Side-chain replacements in a nanobody against a Bacillales transglycosylase

A glutamine in a helical stretch of the target sits amid hydrogen bonds from the starting nanobody's first binding loop, CDR1. The target is a transglycosylase from Bacillales, possibly just one domain of it, and the site spans helices, strands and loops. All structures and outcomes here come from computation, not from experiment.

Target sequence: MINLVCNEGCGQEFILISYGTEIVKDDVERVGFSCPHCGKVYTAYYQNSVTKQLQEELAALQRKLRRGISAKQADSLDKRIRKTKRKLAAAMDDLRKEVEAG

Starting nanobody: EVQLLESGGGLVQPGGSLRLSCAASGRTSLINAMGWFRQAPGKGREFVATIDLITDATYYGDSVKGRFTISRDNSKNTAYLQMNSLRAEDTAVYYCAASTRLPAPATEEKDYDYWGQGTQVTVSS

The predicted pose of the binder on its target:
């Protein structure tokens, strides 16, 4: 739970219990919240099937690195993790631009 | 394992500025967000700011929004907190923290897996 002020809308205080997910179109979802007083929407990020898959891949690689592994295995995972983070960042940025341009 | 080391704390007059740094070392590819919390005497830890290391999205606690700016230098695995227009109520120990969670803004203490030892910021006339 987080106490927030609707700075971009009505200015009233409210409590954010959890982020919500709303389908925008097709497989695209907006994650965020709305002010309960005035309805102002605050977007944290957008996601779709591609970004979700990359997130799952990244999480799996990070879980492997977190376990005790050899130095060589750790170096290989580190390279894959950095590459996957770049792919995820690009996919999320492309999605945000596409949604917000429409 | 990830280690976090804060620096940049000190004594400053009201209205002044300070810049805190947090250097991450170890297996830094494990972390997806870096943030700052603070704890004033007799109070719990309060969320200050966080930056998503994948998207560079930033989030701020209401008490510091507009006055503090979080940023990072990806090449140095370092996060920064620029604190402007400091007030007496900003006096606290500031803790750097790092999160392994995905996705979503990491704005609560429970979202963070690694913590620094803290650096003292004192705002006094």
């Amino acid at each position: 739970m987080i106490n927030l002020v609707c700075n971009e809308g009505c200015g009233q205080e409210f409590i954010l219990i959890s982020y919500g997910t709303e389908i925008v179109k097709d497989d695209v979802e907006r994650v965020g919240f709305s002010c309960p007083h005035c309805g102002k929407v605050y977007t944290a990020y957008y996601q779709n099937s591609v970004t979700k898959q990359l997130q799952e891949e990244l999480a799996a690689l990070q879980r492997k690195l977190r376990r005790g592994i050899s130095a060589k295995q750790a170096d290989s995972l580190d390279k894959r993790i950095r590459k996957t983070k770049r792919k995820l960042a690009a996919a999320m940025d492309d999605l945000r631009k596409e949604v917000e341009a429409g | 394992e990830v280690q976090l080391l804060e620096s940049g704390g000190g004594l400053v007059q009201p209205g002044g500025s300070l810049r805190l740094s947090c250097a991450a070392s170890g297996r830094t590819s494990l972390i997806n967000a870096m943030g700052w919390f603070r704890q004033a005497p007799g109070k719990g830890r309060e969320f200050v700011a966080t930056i998503d290391l994948i998207t560079d999205a930033t989030y701020y606690g209401d008490s510091v929004k507009g006055r503090f700016t979080i940023s990072r230098d990806n090449s140095k695995n370092t996060a920064y907190l620029q604190m402007n227009s400091l007030r007496a109520e900003d006096t606290a120990v500031y803790y750097c923290a790092a999160s392994t969670r995905l996705p979503a803004p990491a704005t609560e203490e429970k979202d963070y897996d690694y913590w620094g030892q803290g650096t003292q910021v004192t705002v006094s006339s």

Residues are numbered sequentially along each chain, with no antibody numbering scheme. Replacements are always in the binder. Each mutant is made from, and compared with, the working design, meaning the best one so far.

1. Binder Asn32 in CDR1 hydrogen-bonds to that glutamine, target Gln62, and Thr55 in CDR2 rests against target Met92. Asn32→Glu + Thr55→Phe: keep or toss? Prediction: toss; binding worsens greatly. The mutant cannot be placed reliably on the target, so its contacts are unknown. Both side chains grow and one gains a charge, which may disturb a close fit.

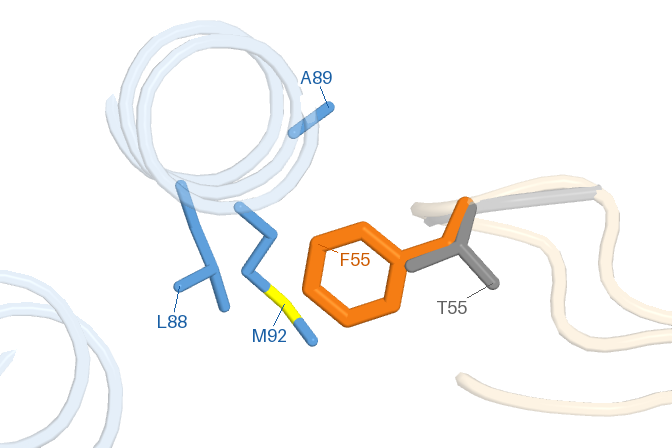
Thr55→Phe near target Leu88, Ala89 and Met92, with the mutant laid onto the earlier pose (old side chain gray, new orange, target residues blue). Dashes in these pictures mark polar contacts in a single prediction; the description keeps to bonds found in a majority of the models.

2. In CDR1, Arg27 lies along target Leu65 and hydrogen-bonds to its backbone. Leu30 nestles against target Gln62, Leu65 and Arg66, its backbone bonding to Gln62. Does Arg27→Ser + Leu30→Trp improve or worsen binding? Prediction: it worsens it severely. No trustworthy pose emerges. Serine may be too short to replace arginine, or tryptophan too bulky for leucine's place. The mutant is dropped.

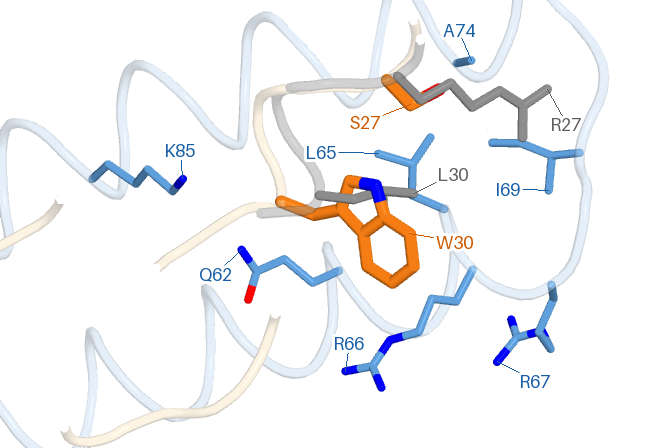
Arg27→Ser + Leu30→Trp, with target Gln62, Leu65, Arg66 and their neighbours.

3. In CDR3, Thr100 only grazes target Gln62 and Arg66, and Thr107 grazes target Ile2. Does Thr100→Leu + Thr107→Ile make the association less stable? Prediction: no, it becomes more stable. Leu100 settles against Arg66 and Ile107 against Ile2, probably because larger nonpolar side chains close the gaps. In the binder framework, Asp62 gains contact with target Val5 and a hydrogen bond to Asn7, while Lys65 forms a salt bridge with target Glu8. Both replacements enter the working design.

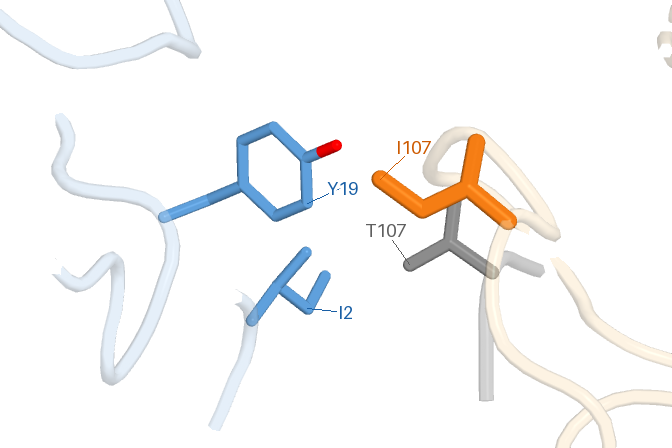
Thr107→Ile, with target Ile2 and Tyr19.

4. In CDR3, Leu102 touches target Leu58 and Ala59, and Pro105 touches target Tyr19 and Ala44. If you tried Leu102→Phe + Pro105→Trp, what would you anticipate? Prediction: essentially no change in binding. Phe102 shifts to target Gln55, Leu88 and Met92, and Trp105 adds target Phe33. Binder Asn32 gains a hydrogen bond to target Lys85, but Tyr59 loses its bond to the backbone of target Ala44. Gains and losses seem to cancel, and the working design stands.

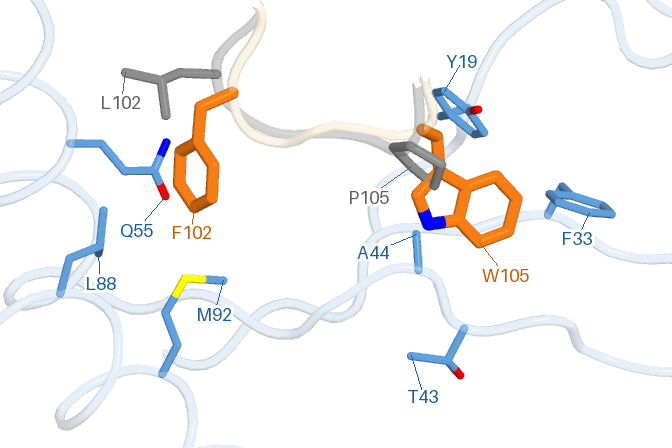
Leu102→Phe + Pro105→Trp, with target Tyr19, Phe33, Gln55, Leu88 and Met92 among the residues drawn.

5. Ile54 in CDR2 leans on target Lys85, Leu88 and Ala89, while Pro105 meets target Tyr19 and Ala44. Assess whether Ile54→Asp + Pro105→Met damages binding. Prediction: it does, badly. Asp54 retains only Leu88, and Met105 trades Ala44 for target Tyr45. Polar links from binder Tyr59, Asp62 and Lys65 disappear. A carboxylate on a largely nonpolar helical patch is a plausible cause, though methionine may contribute. Neither is kept.

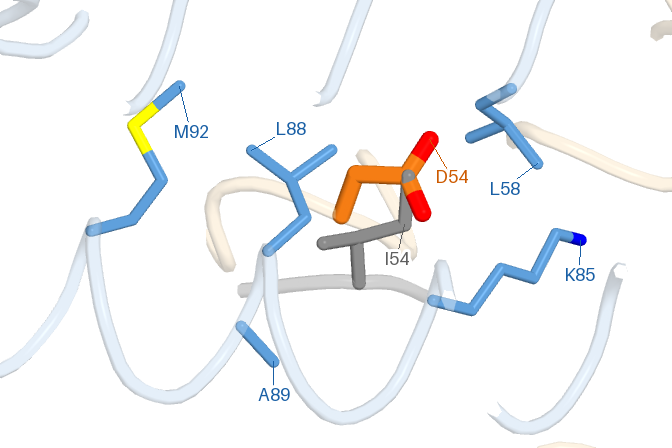
Ile54→Asp, with target Leu58, Lys85, Leu88, Ala89 and Met92.

6. Ser29 in CDR1 hydrogen-bonds to target Asp78, touches Ile81, and bonds through its backbone to Gln62 and Lys85. Pro103 in CDR3 touches target Tyr45 and Gln55. Ser29→Ala + Pro103→Leu: keep or toss? Prediction: either; binding is about the same. Ala29 preserves the backbone bonds and still touches Asp78, Leu103 adds target Met92, and binder Tyr59 loses its backbone partner. The serine hydroxyl looks dispensable, unless leucine compensates. The working design is unchanged.

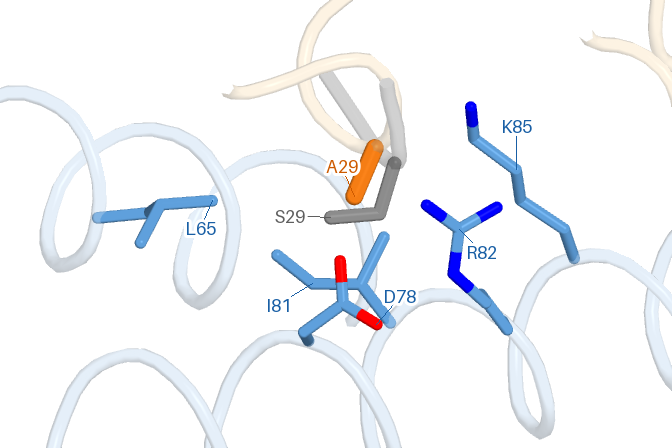
Ser29→Ala, with target Leu65, Asp78, Ile81, Arg82 and Lys85.

7. Binder Asn32 bonds to target Gln62, and Leu102 sits against target Leu58 and Ala59. Can you tell whether Asn32→Asp + Leu102→Lys improves or worsens binding? Prediction: it worsens it. Asp32 keeps the bond and adds a salt bridge to target Lys85, but Lys102 merely brushes target Gln55, which binder Pro103 now leaves. The lost nonpolar contact probably outweighs the new charge pair. The mutant is set aside.

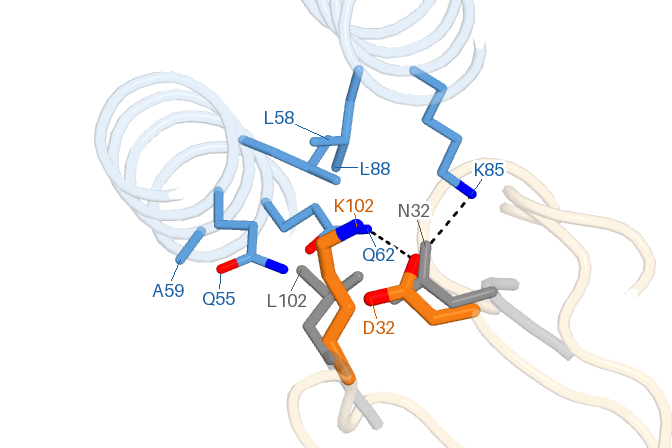
Asn32→Asp + Leu102→Lys, with target Gln55, Leu58, Ala59, Gln62, Lys85 and Leu88.

8. Binder Leu100 rests against target Arg66, whereas Tyr114, at the end of CDR3, has no lasting contact with the target. Does Leu100→Met + Tyr114→Asn destabilize the association? Prediction: no, stability is about the same. Met100 also meets Arg66 and Asn114 stays clear, although binder Leu30 loses its backbone bond to target Gln62. Either nonpolar side chain seems to suit the arginine's hydrocarbon stem. The working design stays.

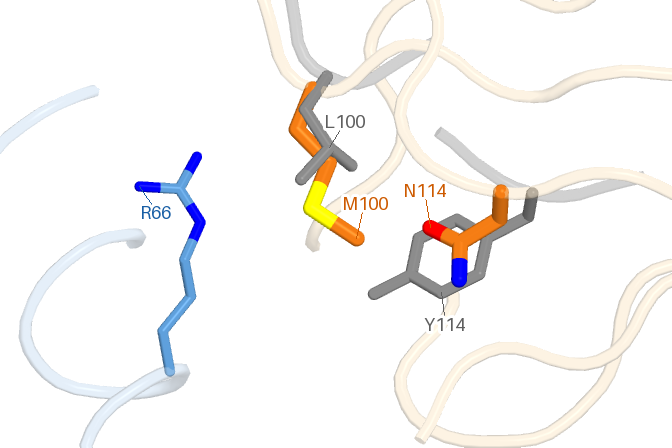
Leu100→Met + Tyr114→Asn, with target Arg66.

9. Binder Ser29 sits by target Asp78 and Ile81, with backbone bonds to Gln62 and Lys85. Lys110 in CDR3 makes no consistent contact. What outcome for binding would you anticipate from Ser29→Arg + Lys110→Ala? Prediction: a steep decline. Arg29 still touches Asp78 and Ile81, but loses the bonds to Asp78 and Lys85 and brings positive charge near target Arg82. Ala110 remains out of contact, so crowding and repulsion at position 29 are the likelier explanation. Both are discarded.

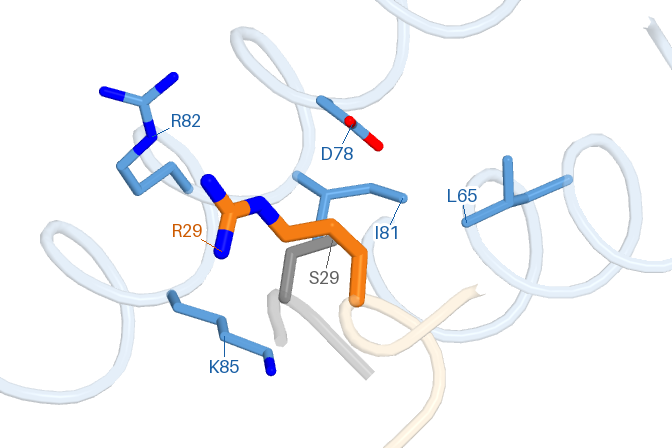
Ser29→Arg, with target Asp78, Ile81, Arg82, Lys85 and Leu65.

10. Binder Leu30 fits against target Gln62, Leu65 and Arg66, and Pro103 against target Tyr45 and Gln55. Assess whether Leu30→Pro + Pro103→Asp damages binding. Prediction: it does, heavily. Pro30 keeps its backbone bond but nestles against Leu65 alone, and Asp103 offers just a backbone bond to Tyr45. Binder Arg27 swings toward target Asp75, and Ser29 loses its bond to Gln62. Reduced nonpolar contact and a disturbed CDR1 could both matter. The mutant is dropped.

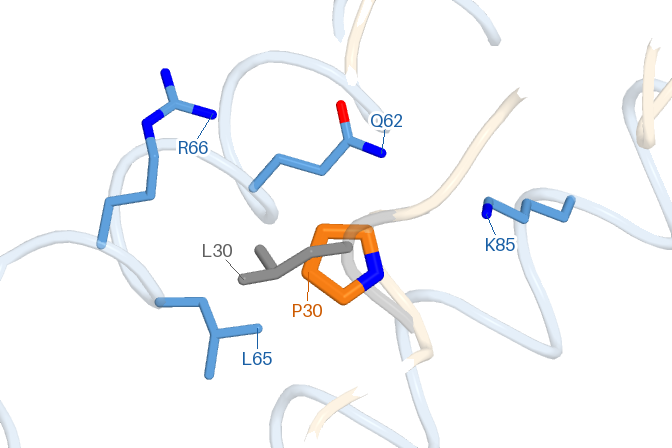
Leu30→Pro, with target Gln62, Leu65, Arg66 and Lys85.

11. In CDR2, Thr55 touches target Met92 and Tyr59 hydrogen-bonds to the backbone of target Ala44. Thr55→Leu + Tyr59→Ile: keep or toss? Prediction: toss; binding worsens. Leu55 adds target Tyr45, but Ile59 only skims target Tyr19. Binder Pro105 leaves Ala44, and the polar links from framework Asp62 and Lys65 vanish. Mutants 4 and 6 lost the Tyr59 bond without apparent harm, so that loss alone is unlikely to explain this result.

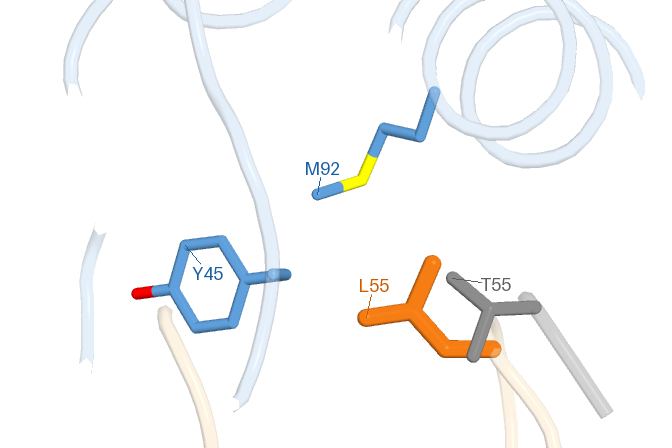
Thr55→Leu, with target Tyr45 and Met92.

12. Asp52 in CDR2 has no regular partner on the target, and Pro103 touches target Tyr45 and Gln55. Does Asp52→Phe + Pro103→Tyr improve or worsen binding? Prediction: it improves it. Phe52 lies against Tyr45, while Tyr103 keeps Gln55 and bonds to Tyr45 through its backbone. Binder Thr55 gains Tyr45 and a bond to the backbone of target Ala44, and framework Phe47 reaches target Leu4. Closer packing around Tyr45 apparently outweighs losing the framework links gained in mutant 3. Both replacements are carried forward.

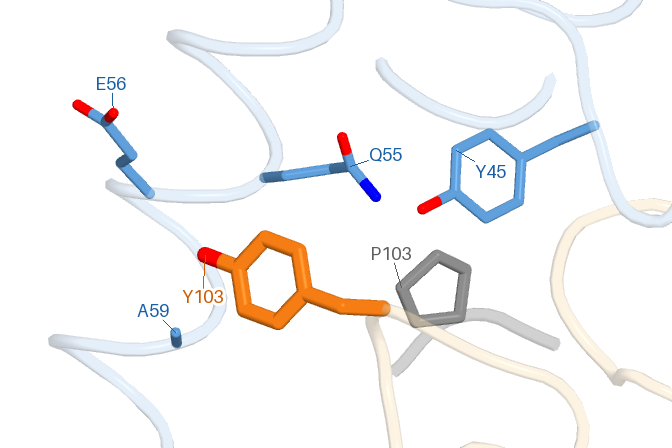
Pro103→Tyr, with target Tyr45, Gln55, Glu56 and Ala59.

13. Binder Tyr59 now touches target Phe33, Tyr42 and Ala44 and bonds to the backbones of Thr43 and Ala44. Pro105 meets target Tyr19 and Ala44. Does Tyr59→His + Pro105→Thr make the association less stable? Prediction: yes, much less stable. His59 retains only Phe33, Thr105 hardly reaches its partners, and binder Tyr60 loses a backbone bond with target Val5. These more polar side chains seem to cover the aromatic surface poorly. Neither is adopted.

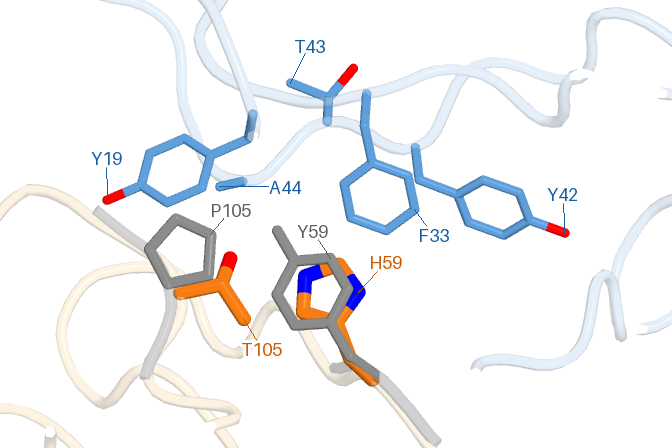
Tyr59→His + Pro105→Thr, with target Tyr19, Phe33, Tyr42, Thr43 and Ala44.

14. In CDR3, Ala104 touches target Tyr19 and Glu108 touches target Ile2. If you tried Ala104→Ile + Glu108→Gly, what would you expect for binding? Prediction: an improvement. Ile104 stays against Tyr19, Gly108 all but leaves Ile2, and binder Pro105 gains target Tyr45. Isoleucine may cover the ring better, or glycine may let the loop settle; the contacts cannot separate these ideas. Both join the working design.

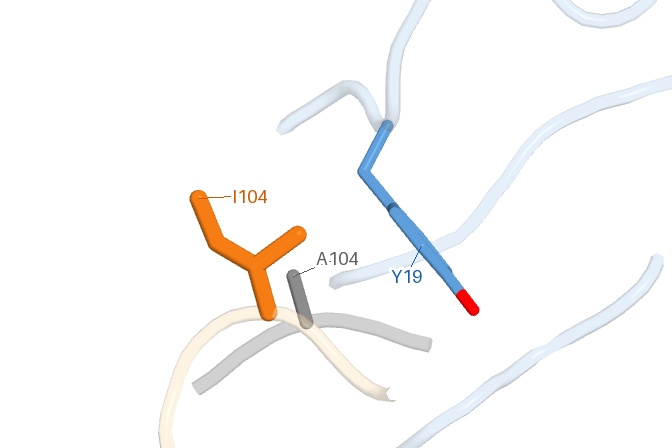
Ala104→Ile, with target Tyr19.

15. Binder Phe52 rests against target Tyr45, and Gly108 scarcely reaches target Ile2. Assess whether Phe52→Asp + Gly108→Glu, restoring both starting residues, damages binding. Prediction: it does; binding suffers greatly. Glu108 regains Ile2, but Asp52 disengages. Binder Phe47 leaves target Leu4, Ile54 leaves target Lys85, and Thr55 loses its bond to target Ala44. The missing ring is the likelier cause, since mutant 12 accommodated Glu108. The reversal is rejected.

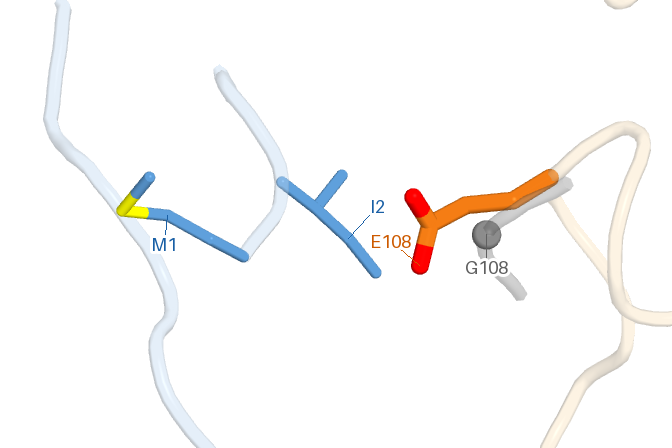
Gly108→Glu, with target Met1 and Ile2.

16. In CDR1, Thr28 hydrogen-bonds to target Arg82, and Leu30 remains against target Gln62, Leu65 and Arg66. Thr28→Arg + Leu30→Phe: keep or toss? Prediction: toss; binding worsens sharply. There is no dependable pose from which to read contacts. Arg28 might repel Arg82, and a ring at position 30 might be too bulky, as suspected in mutant 2.

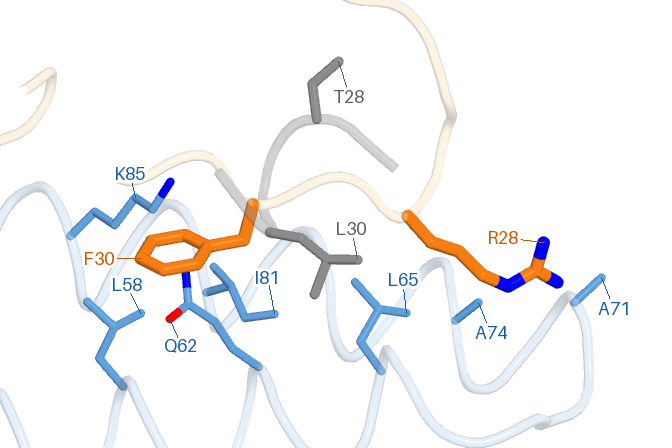
Thr28→Arg + Leu30→Phe, laid onto the earlier pose, with target Gln62, Leu65, Ile81 and Lys85 among the residues drawn.

17. Binder Ser29 bonds to target Asp78, Gln62 and Lys85 and touches Ile81 and Arg82, while Phe52 meets target Tyr45. Can you tell whether Ser29→Asp + Phe52→Tyr improves or worsens binding? Prediction: it worsens it greatly. Asp29 puts negative charge beside Asp78 and retains only the bond to Lys85. Tyr52 leaves Tyr45 and just brushes target Gln55 and Met92, and binder Thr28 loses its bond to target Arg82. Repulsion and a poorly accommodated hydroxyl may both contribute. Neither is kept.

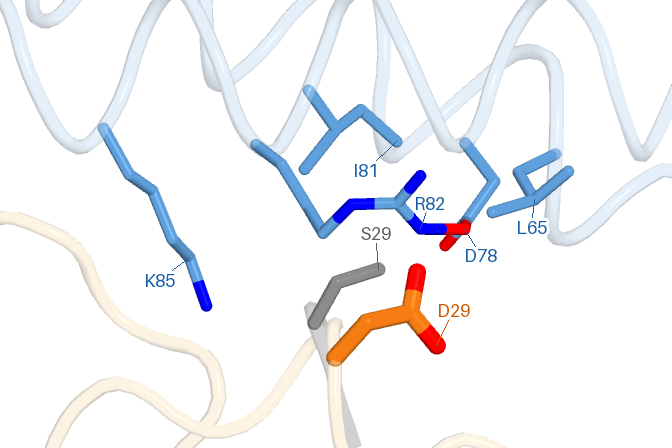
Ser29→Asp, with target Asp78, Leu65, Ile81, Arg82 and Lys85.

The best design overall is mutant 14, carrying Asp52→Phe + Thr100→Leu + Pro103→Tyr + Ala104→Ile + Thr107→Ile + Glu108→Gly. It is predicted to bind far better than the start, with a confidently modelled interface.

Final nanobody: EVQLLESGGGLVQPGGSLRLSCAASGRTSLINAMGWFRQAPGKGREFVATIFLITDATYYGDSVKGRFTISRDNSKNTAYLQMNSLRAEDTAVYYCAASLRLYIPAIGEKDYDYWGQGTQVTVSS

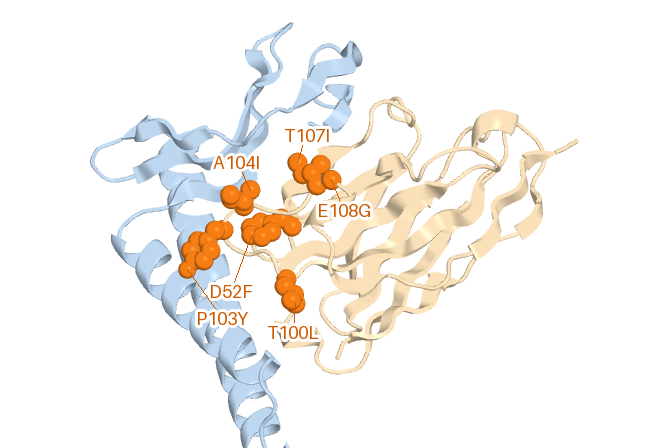
The whole final complex, target pale blue and binder pale orange, with side chains that differ from the start as orange spheres.

What does this target want? Replacements came in pairs, so preferences at single positions are inferences. On the helices, the predictions favor the starting CDR1, with its hydrogen bonds to target Gln62 and Lys85, a small neutral residue at binder position 29, and leucine at 30. They also favor nonpolar side chains at binder positions 54, 100 and 102, facing target Leu88, Arg66 and Leu58 respectively.

On the strands and adjoining loop, the predictions favor aromatic and aliphatic cover: binder Phe52 and Tyr103 at target Tyr45, Tyr59 at target Phe33 and Tyr42, Ile104 and Pro105 at target Tyr19, and Ile107 at target Ile2. Extra bulk at binder positions 102 and 105 appears tolerated but brings no predicted gain.

The predictions argue against either charge at binder position 29, which lies between target Asp78 and Arg82, and against rings at 30. They also disfavor trading the side chains at 52, 54, 102 or 103 for charged ones, or giving up Tyr59.